# A helical minibinder against a DUF1890 protein

The starting design is a 76-residue minibinder that lays its second helix across a largely helical face of its target, a DUF1890 domain-containing protein from Methanomicrobiales. All structures and binding outcomes here are computed predictions, and none has been measured.

Target sequence: MPEEPTQRVAVLVMGCPKVPVQTSLVLYLSNRMKKAGIRTIIAGTPSARQLIRVADPDGHYTMEMKDLDATIAALAKGDLTVTESYVFVHNDAGVSYAATMQSLTNQPVMAIIFGEEAEQIAQEITFPCTVIAEPATHNPMSLKNRLEEAAPWDA

Starting binder: SLILKAFEAFEKYVPENIESGGYILYIRFLLYFMFKGGDGLSDEEQDKKYDKELKKFLKQFKKQFPDFKLDFDLDN

Helix 2 supplies a mostly hydrophobic surface. Binder Tyr23, Ile27 and Leu30 gather around target Pro20, while binder Leu31, Met34 and Phe35 surround target Tyr28. Helix 3 adds a polar edge: its Asp43, Gln46 and Asp47 form hydrogen bonds with target Asn145 or Asn139, and its Tyr50 with the backbone of target His138. This design is the first lead, and each mutant is made from, and compared with, the current lead.

## 1. Isoleucine 24 to lysine, leucine 30 to glutamine

The double mutant is predicted to bind more tightly and becomes the current lead. Leu30 rests against target Pro20, Ser24 and Pro140, whereas Gln30 hydrogen-bonds to target Ser24 and the His138 backbone. Binder residue 24 keeps target Ala55 and exchanges Val54 for Pro57. Satisfying polar groups within the interface plausibly helps, although the two swaps cannot be judged separately.

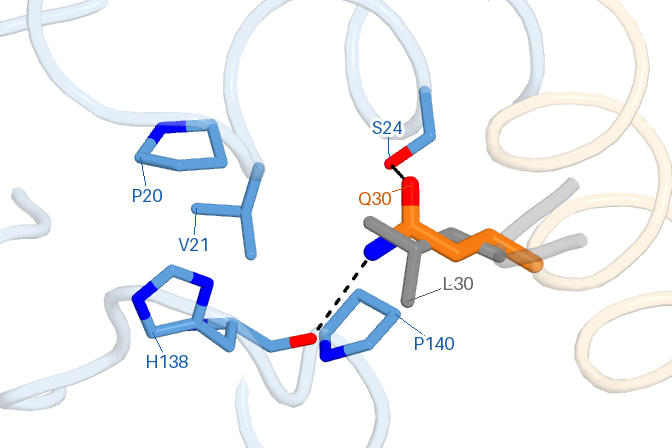
Leucine 30 to glutamine near target Ser24, His138 and Pro140, with the old side chain gray, the new one orange and target residues blue. Here and below, any dashes link polar atoms that lie close in one sampled model; a bond that most other predictions lack is treated as absent in the text.

## 2. Glutamine 30 to isoleucine, methionine 34 to leucine

Predicted binding is far weaker, and the binder can no longer be placed reliably. Isoleucine cannot supply the side-chain hydrogen bonds of Gln30, and leucine may fit poorly where Met34 reaches among target Ser24, Tyr28, Pro140 and Lys144. Either swap could be responsible.

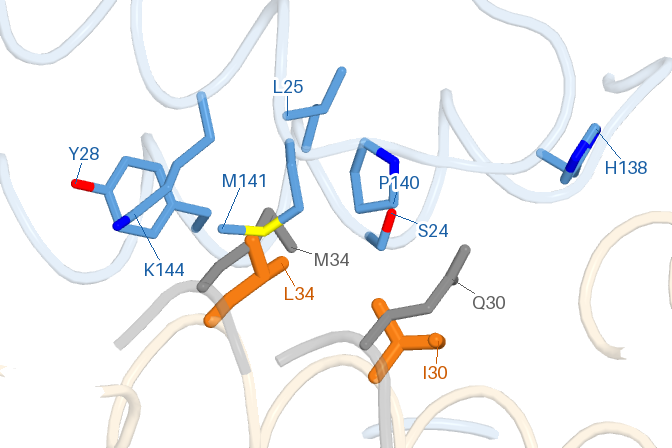
Glutamine 30 to isoleucine and methionine 34 to leucine, near target Ser24, Tyr28 and Pro140.

## 3. Glutamine 46 to tyrosine, aspartate 75 to methionine

The modelled interface deteriorates sharply, leaving no dependable pose. In the current lead, Gln46 touches target Met141 and hydrogen-bonds to target Asn145, while binder Asp75 has no consistent partner. A bulky ring may disrupt this polar edge, but an effect of the loop swap cannot be excluded.

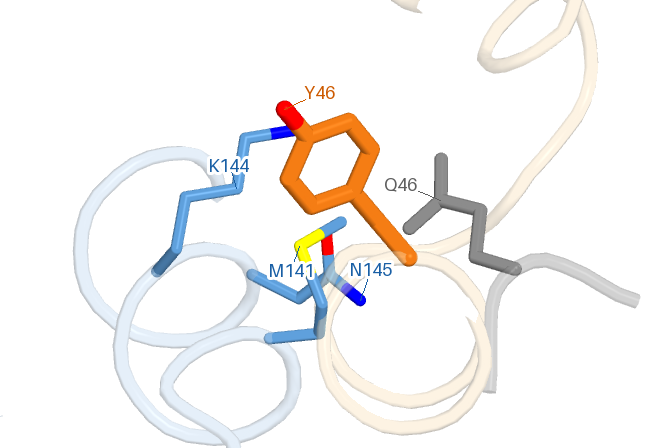
Glutamine 46 to tyrosine, laid onto the earlier pose beside target Met141, Lys144 and Asn145.

## 4. Lysine 12 to tyrosine, arginine 28 to phenylalanine

This mutant is predicted to bind more weakly and is set aside. Binder Arg28 donates a hydrogen bond to the backbone of target Ala55, whereas phenylalanine finds no lasting contact. Position 12 has none before or after, so both new rings add hydrophobic surface without engaging the target.

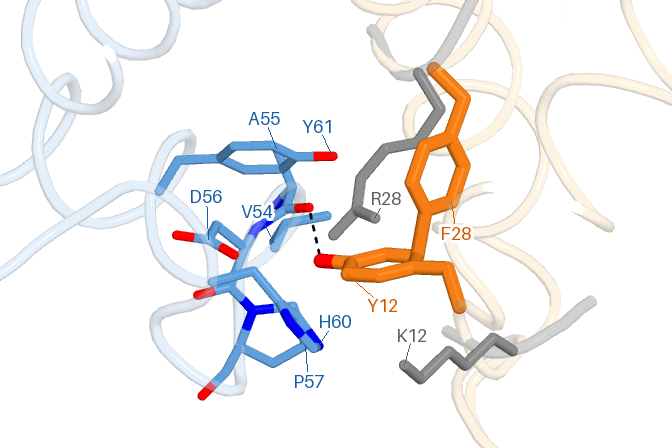
Lysine 12 to tyrosine and arginine 28 to phenylalanine, with target Ala55, Pro57 and Tyr61.

## 5. Phenylalanine 7 to tyrosine, arginine 28 to aspartate

The modelled interface improves, and both swaps are carried forward. Asp28 only grazes target Ala55, so the arginine's hydrogen bond appears dispensable. Neither ring at position 7 holds a steady contact. The pose shifts and binder Met34 gains target Leu25, but the contacts do not clearly explain the improvement.

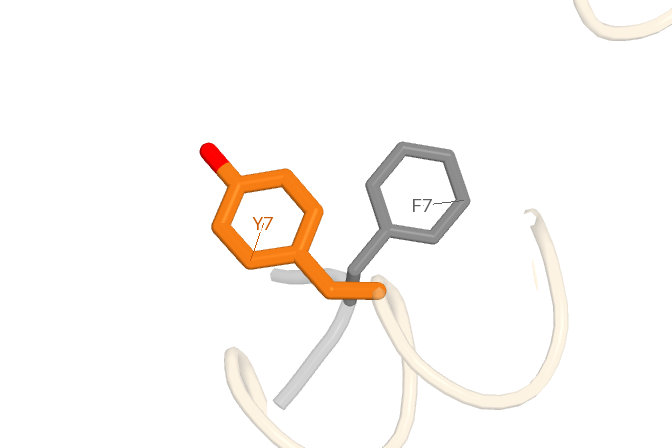
Phenylalanine 7 to tyrosine, with no target residue near enough to draw.

## 6. Methionine 34 to valine

With this single swap, the binder is predicted to bind more weakly. Valine retains target Tyr28, Pro140 and Lys144 but falls short of Ser24 and Leu25, and neighbouring binder Phe33 loses target Met141. The site seems to need the reach of methionine, which stays.

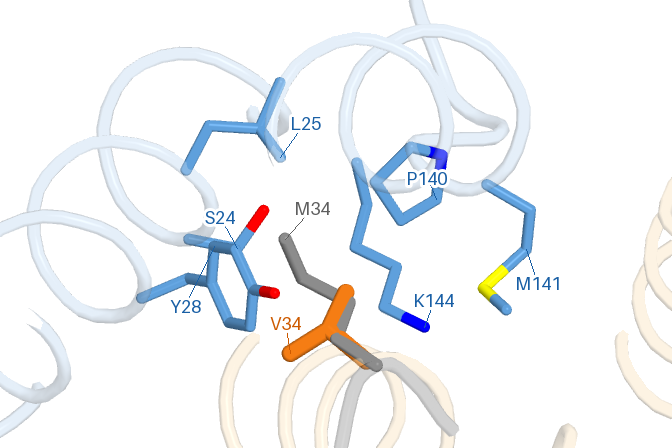
Methionine 34 to valine among target Ser24, Leu25, Tyr28, Pro140 and Lys144.

## 7. Isoleucine 27 to leucine

The modelled interface deteriorates severely. Leucine keeps target Thr23 and Ala55 and adds Ser24, but elsewhere binder Tyr50 loses its packing against target His138, and binder Phe72 leaves target Pro20. Because the two side chains are isomers, the likely cause is shape: moving the branch outward may disturb how the helix sits.

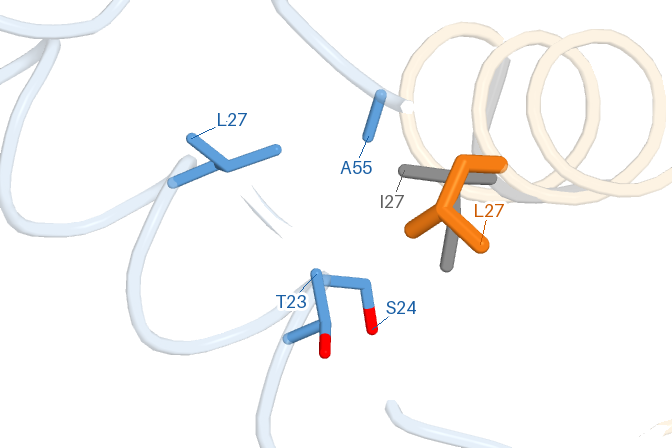
Isoleucine 27 to leucine beside target Thr23, Ser24, Leu27 and Ala55.

## 8. Lysine 24 to alanine, phenylalanine 33 to isoleucine

Weaker binding is predicted, and the current lead stands. The long chain of Lys24 lies against target Ala55 and Pro57, whereas alanine merely brushes Val54. Binder residue 33 meets target Met141 in either form. Lost packing at position 24 is a reasonable explanation, though this pair does not isolate it.

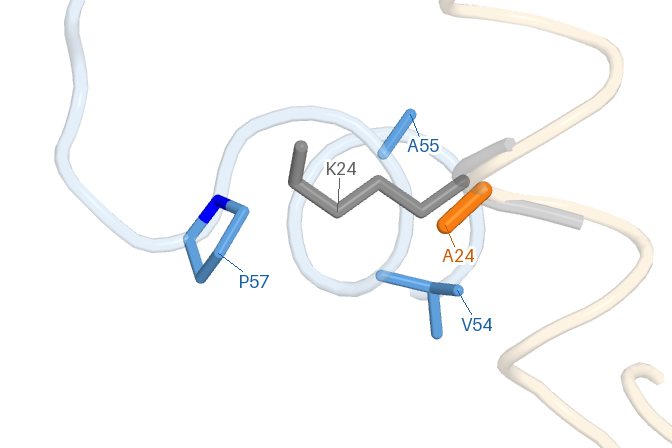
Lysine 24 to alanine near target Val54, Ala55 and Pro57.

## 9. Isoleucine 27 to valine

Predicted binding is essentially unchanged, so isoleucine is retained. The pose shifts, and valine touches target Thr23, Ser24 and Ala55, the same partners as leucine. The contacts therefore do not distinguish these two mutants. Valine and isoleucine both branch at the beta carbon, suggesting that this shape matters more than size.

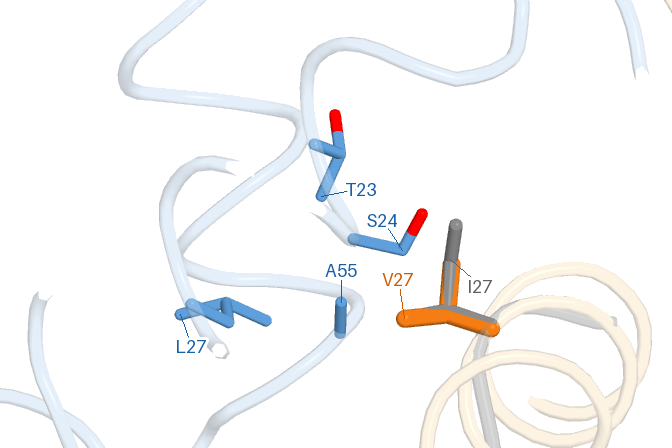
Isoleucine 27 to valine beside target Thr23, Ser24, Leu27 and Ala55.

## 10. Proline 15 to leucine

The mutant is predicted to bind far more tightly and becomes the current lead. Where proline has no regular partner, leucine nestles against target Pro20 and Leu51. The pose shifts and more of helix 1 engages, with binder Tyr7 reaching target His138 and binder Glu11 reaching target Pro20.

Leucine probably both covers a hydrophobic patch and steadies the helix by restoring a backbone NH. The gain comes despite binder Glu8 approaching the like-charged target Glu116.

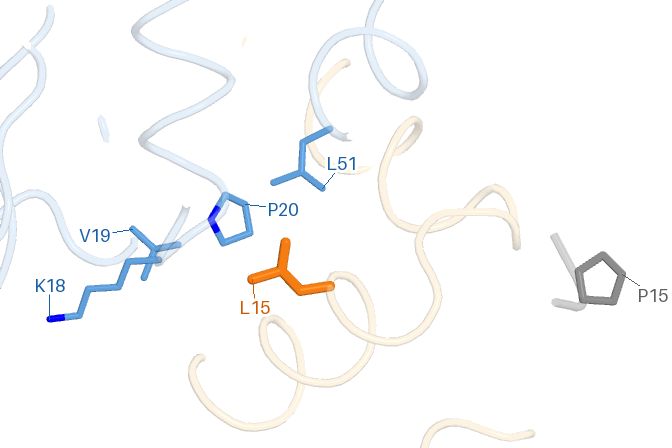
Proline 15 to leucine near target Pro20 and Leu51, with the old binder laid onto the new pose.

## 11. Glutamate 19 to aspartate

The modelled interface holds level, and the swap is not adopted. The shorter side chain gives up a hydrogen bond to target Gln50 and only skims Val54. That bond may contribute little, or changes elsewhere may offset it, such as binder Tyr23 settling against target Pro20 and Thr23.

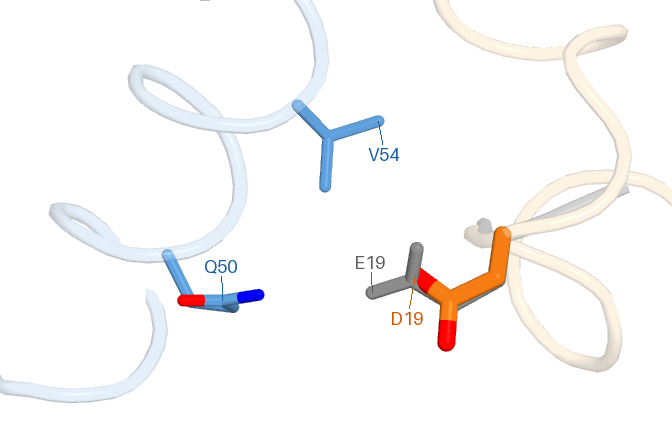
Glutamate 19 to aspartate near target Gln50 and Val54.

## 12. Tyrosine 7 to phenylalanine, glutamine 30 to glutamate

This pair is predicted to bind more weakly. Phe7 keeps target His138 and adds Val19 and Pro20, and Glu30 preserves the hydrogen bond to target Ser24. However, binder Glu11 loses its hold on target His138. That loss, or the cost of partly burying a carboxylate at position 30, may outweigh the extra packing.

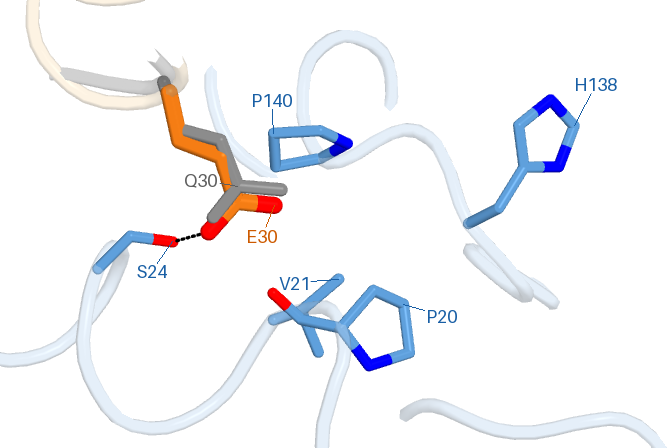
Glutamine 30 to glutamate near target Ser24, His138 and Pro140.

## 13. Leucine 54 to phenylalanine

The modelled interface improves, and Phe54 joins the current lead. Neither residue at this helix 3 position makes sustained contact with the target. Elsewhere, binder Tyr23 gains target Pro20 and Thr23, and binder Met34 regains target Leu25, while a few other contacts lapse. The larger ring may act indirectly through the binder's own packing.

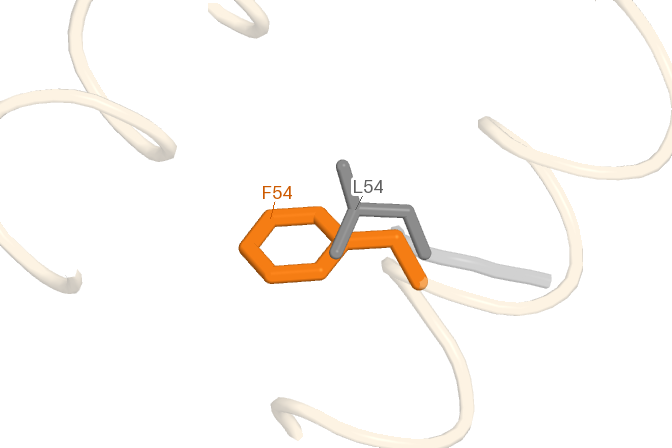
Leucine 54 to phenylalanine, with no target residue close enough to show.

## 14. Glutamate 8 to proline

Much weaker binding is predicted. Glu8 scarcely reaches target His138, so little is lost directly, but the pose shifts. Binder Tyr7 leaves target His138, and binder Glu11 loses both target Pro20 and its hydrogen bond to His138. Proline probably distorts helix 1, which presents these residues.

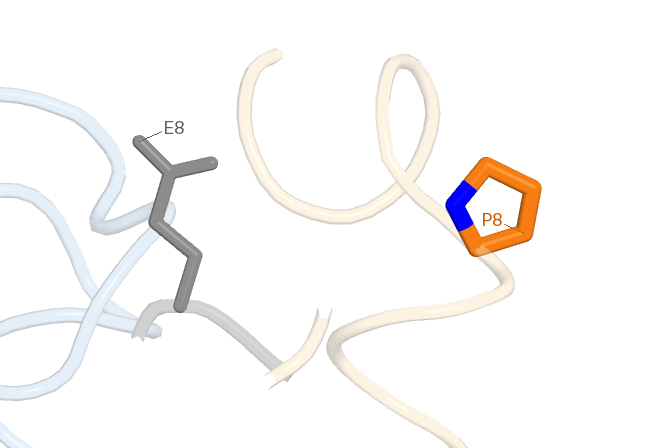
Glutamate 8 to proline, with the old binder laid onto the new pose and no target residue in drawing range.

## 15. Tyrosine 23 to phenylalanine, leucine 31 to phenylalanine

The modelled interface deteriorates greatly. Residue 23 keeps its packing but, without a hydroxyl, loses its hydrogen bond to target Thr23. Residue 31 keeps target Leu27, Tyr28 and Tyr61 but loses Ser24. Contacts from helix 1 to target His138 also give way. The missing hydroxyl, the added bulk or both may be at fault.

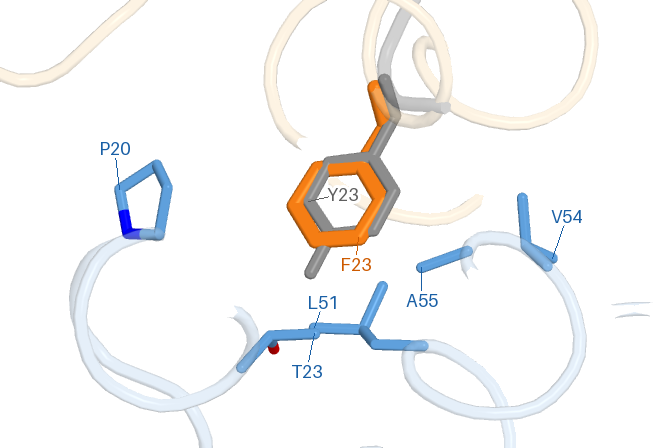
Tyrosine 23 to phenylalanine among target Pro20, Thr23 and Leu51.

## 16. Glutamate 8 to serine, leucine 15 to valine

This mutant is predicted to bind far more weakly. Valine gives up leucine's contacts with target Pro20 and Leu51, and serine finds no partner. In the shifted pose, binder Tyr7 and Glu11 again lose contacts. Helix 1 seems to have lost an anchor, although both new residues also favor helices less than those they replace.

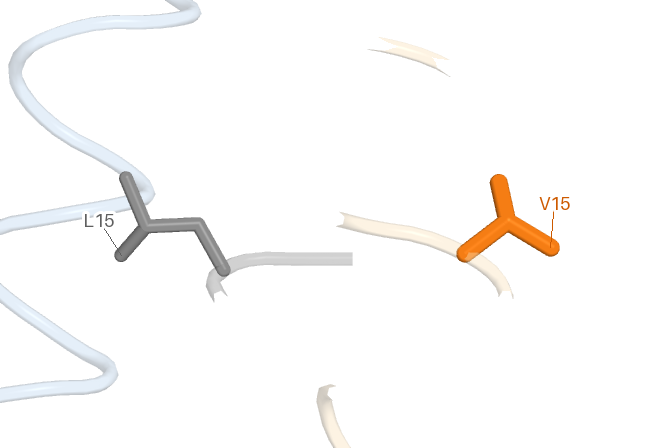
Leucine 15 to valine, with the old binder laid onto the new pose and no target residue near enough to draw.

## 17. Glutamate 11 to asparagine, tyrosine 23 to isoleucine

Predicted binding weakens steeply. Asn11 hydrogen-bonds to the backbone of target Lys18 in place of His138. Ile23 keeps target Pro20 and Leu51 and adds Val54, but loses Thr23 altogether. Both mutants lacking the Tyr23 hydroxyl fare badly, which suggests that it matters, though each carries a second swap.

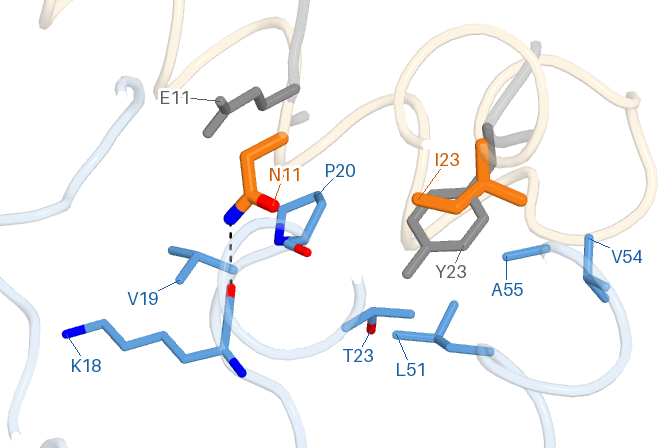
Glutamate 11 to asparagine and tyrosine 23 to isoleucine, near target Lys18, Pro20, Thr23 and Leu51.

## 18. Leucine 31 to methionine

Predicted binding is about the same, and leucine stays. Methionine meets the same target residues: Ser24, Leu27, Tyr28 and Tyr61. A flexible hydrophobic chain of similar volume can apparently fill this site, even with a few packing contacts lost nearby.

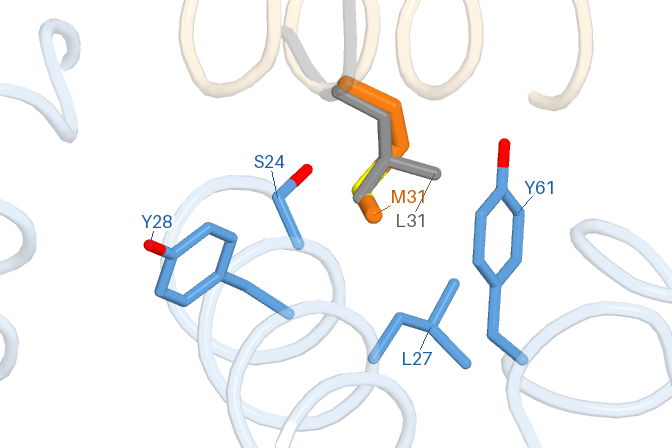
Leucine 31 to methionine among target Ser24, Leu27, Tyr28 and Tyr61.

## The final design and what the target favors

The best design is mutant 13, predicted to bind far more tightly than the start, with a confidently modelled interface. It carries Tyr7, Leu15, Lys24, Asp28, Gln30 and Phe54.

Final binder: SLILKAYEAFEKYVLENIESGGYKLYIDFQLYFMFKGGDGLSDEEQDKKYDKEFKKFLKQFKKQFPDFKLDFDLDN

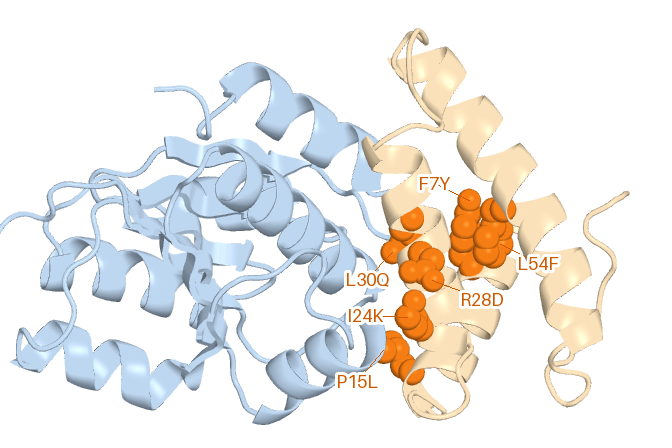
The final complex, with the target pale blue, the binder pale orange and side chains that differ from the start as orange spheres.

The predictions favor a closely fitted hydrophobic face on helix 2: a beta-branched residue at 27, leucine or methionine at 31, and a long methionine at 34 between target Tyr28 and Pro140. Neutral hydrogen-bonding groups appear to suit this face too, with binder Tyr23 meeting target Thr23 and binder Gln30 meeting target Ser24, although that evidence comes from paired swaps.

On helix 1, they favor leucine at 15 against target Pro20 and Leu51, with binder Tyr7 and Glu11 beside target His138. Helix 3 keeps its polar edge of Asp43, Gln46, Asp47 and Tyr50, and benefits from phenylalanine at 54 outside the interface. The predictions argue against proline in helix 1, leucine at 27 and valine at 34, and more tentatively against shortening residues 15 or 24, placing a charge at 30, or adding a ring at 31 or 46.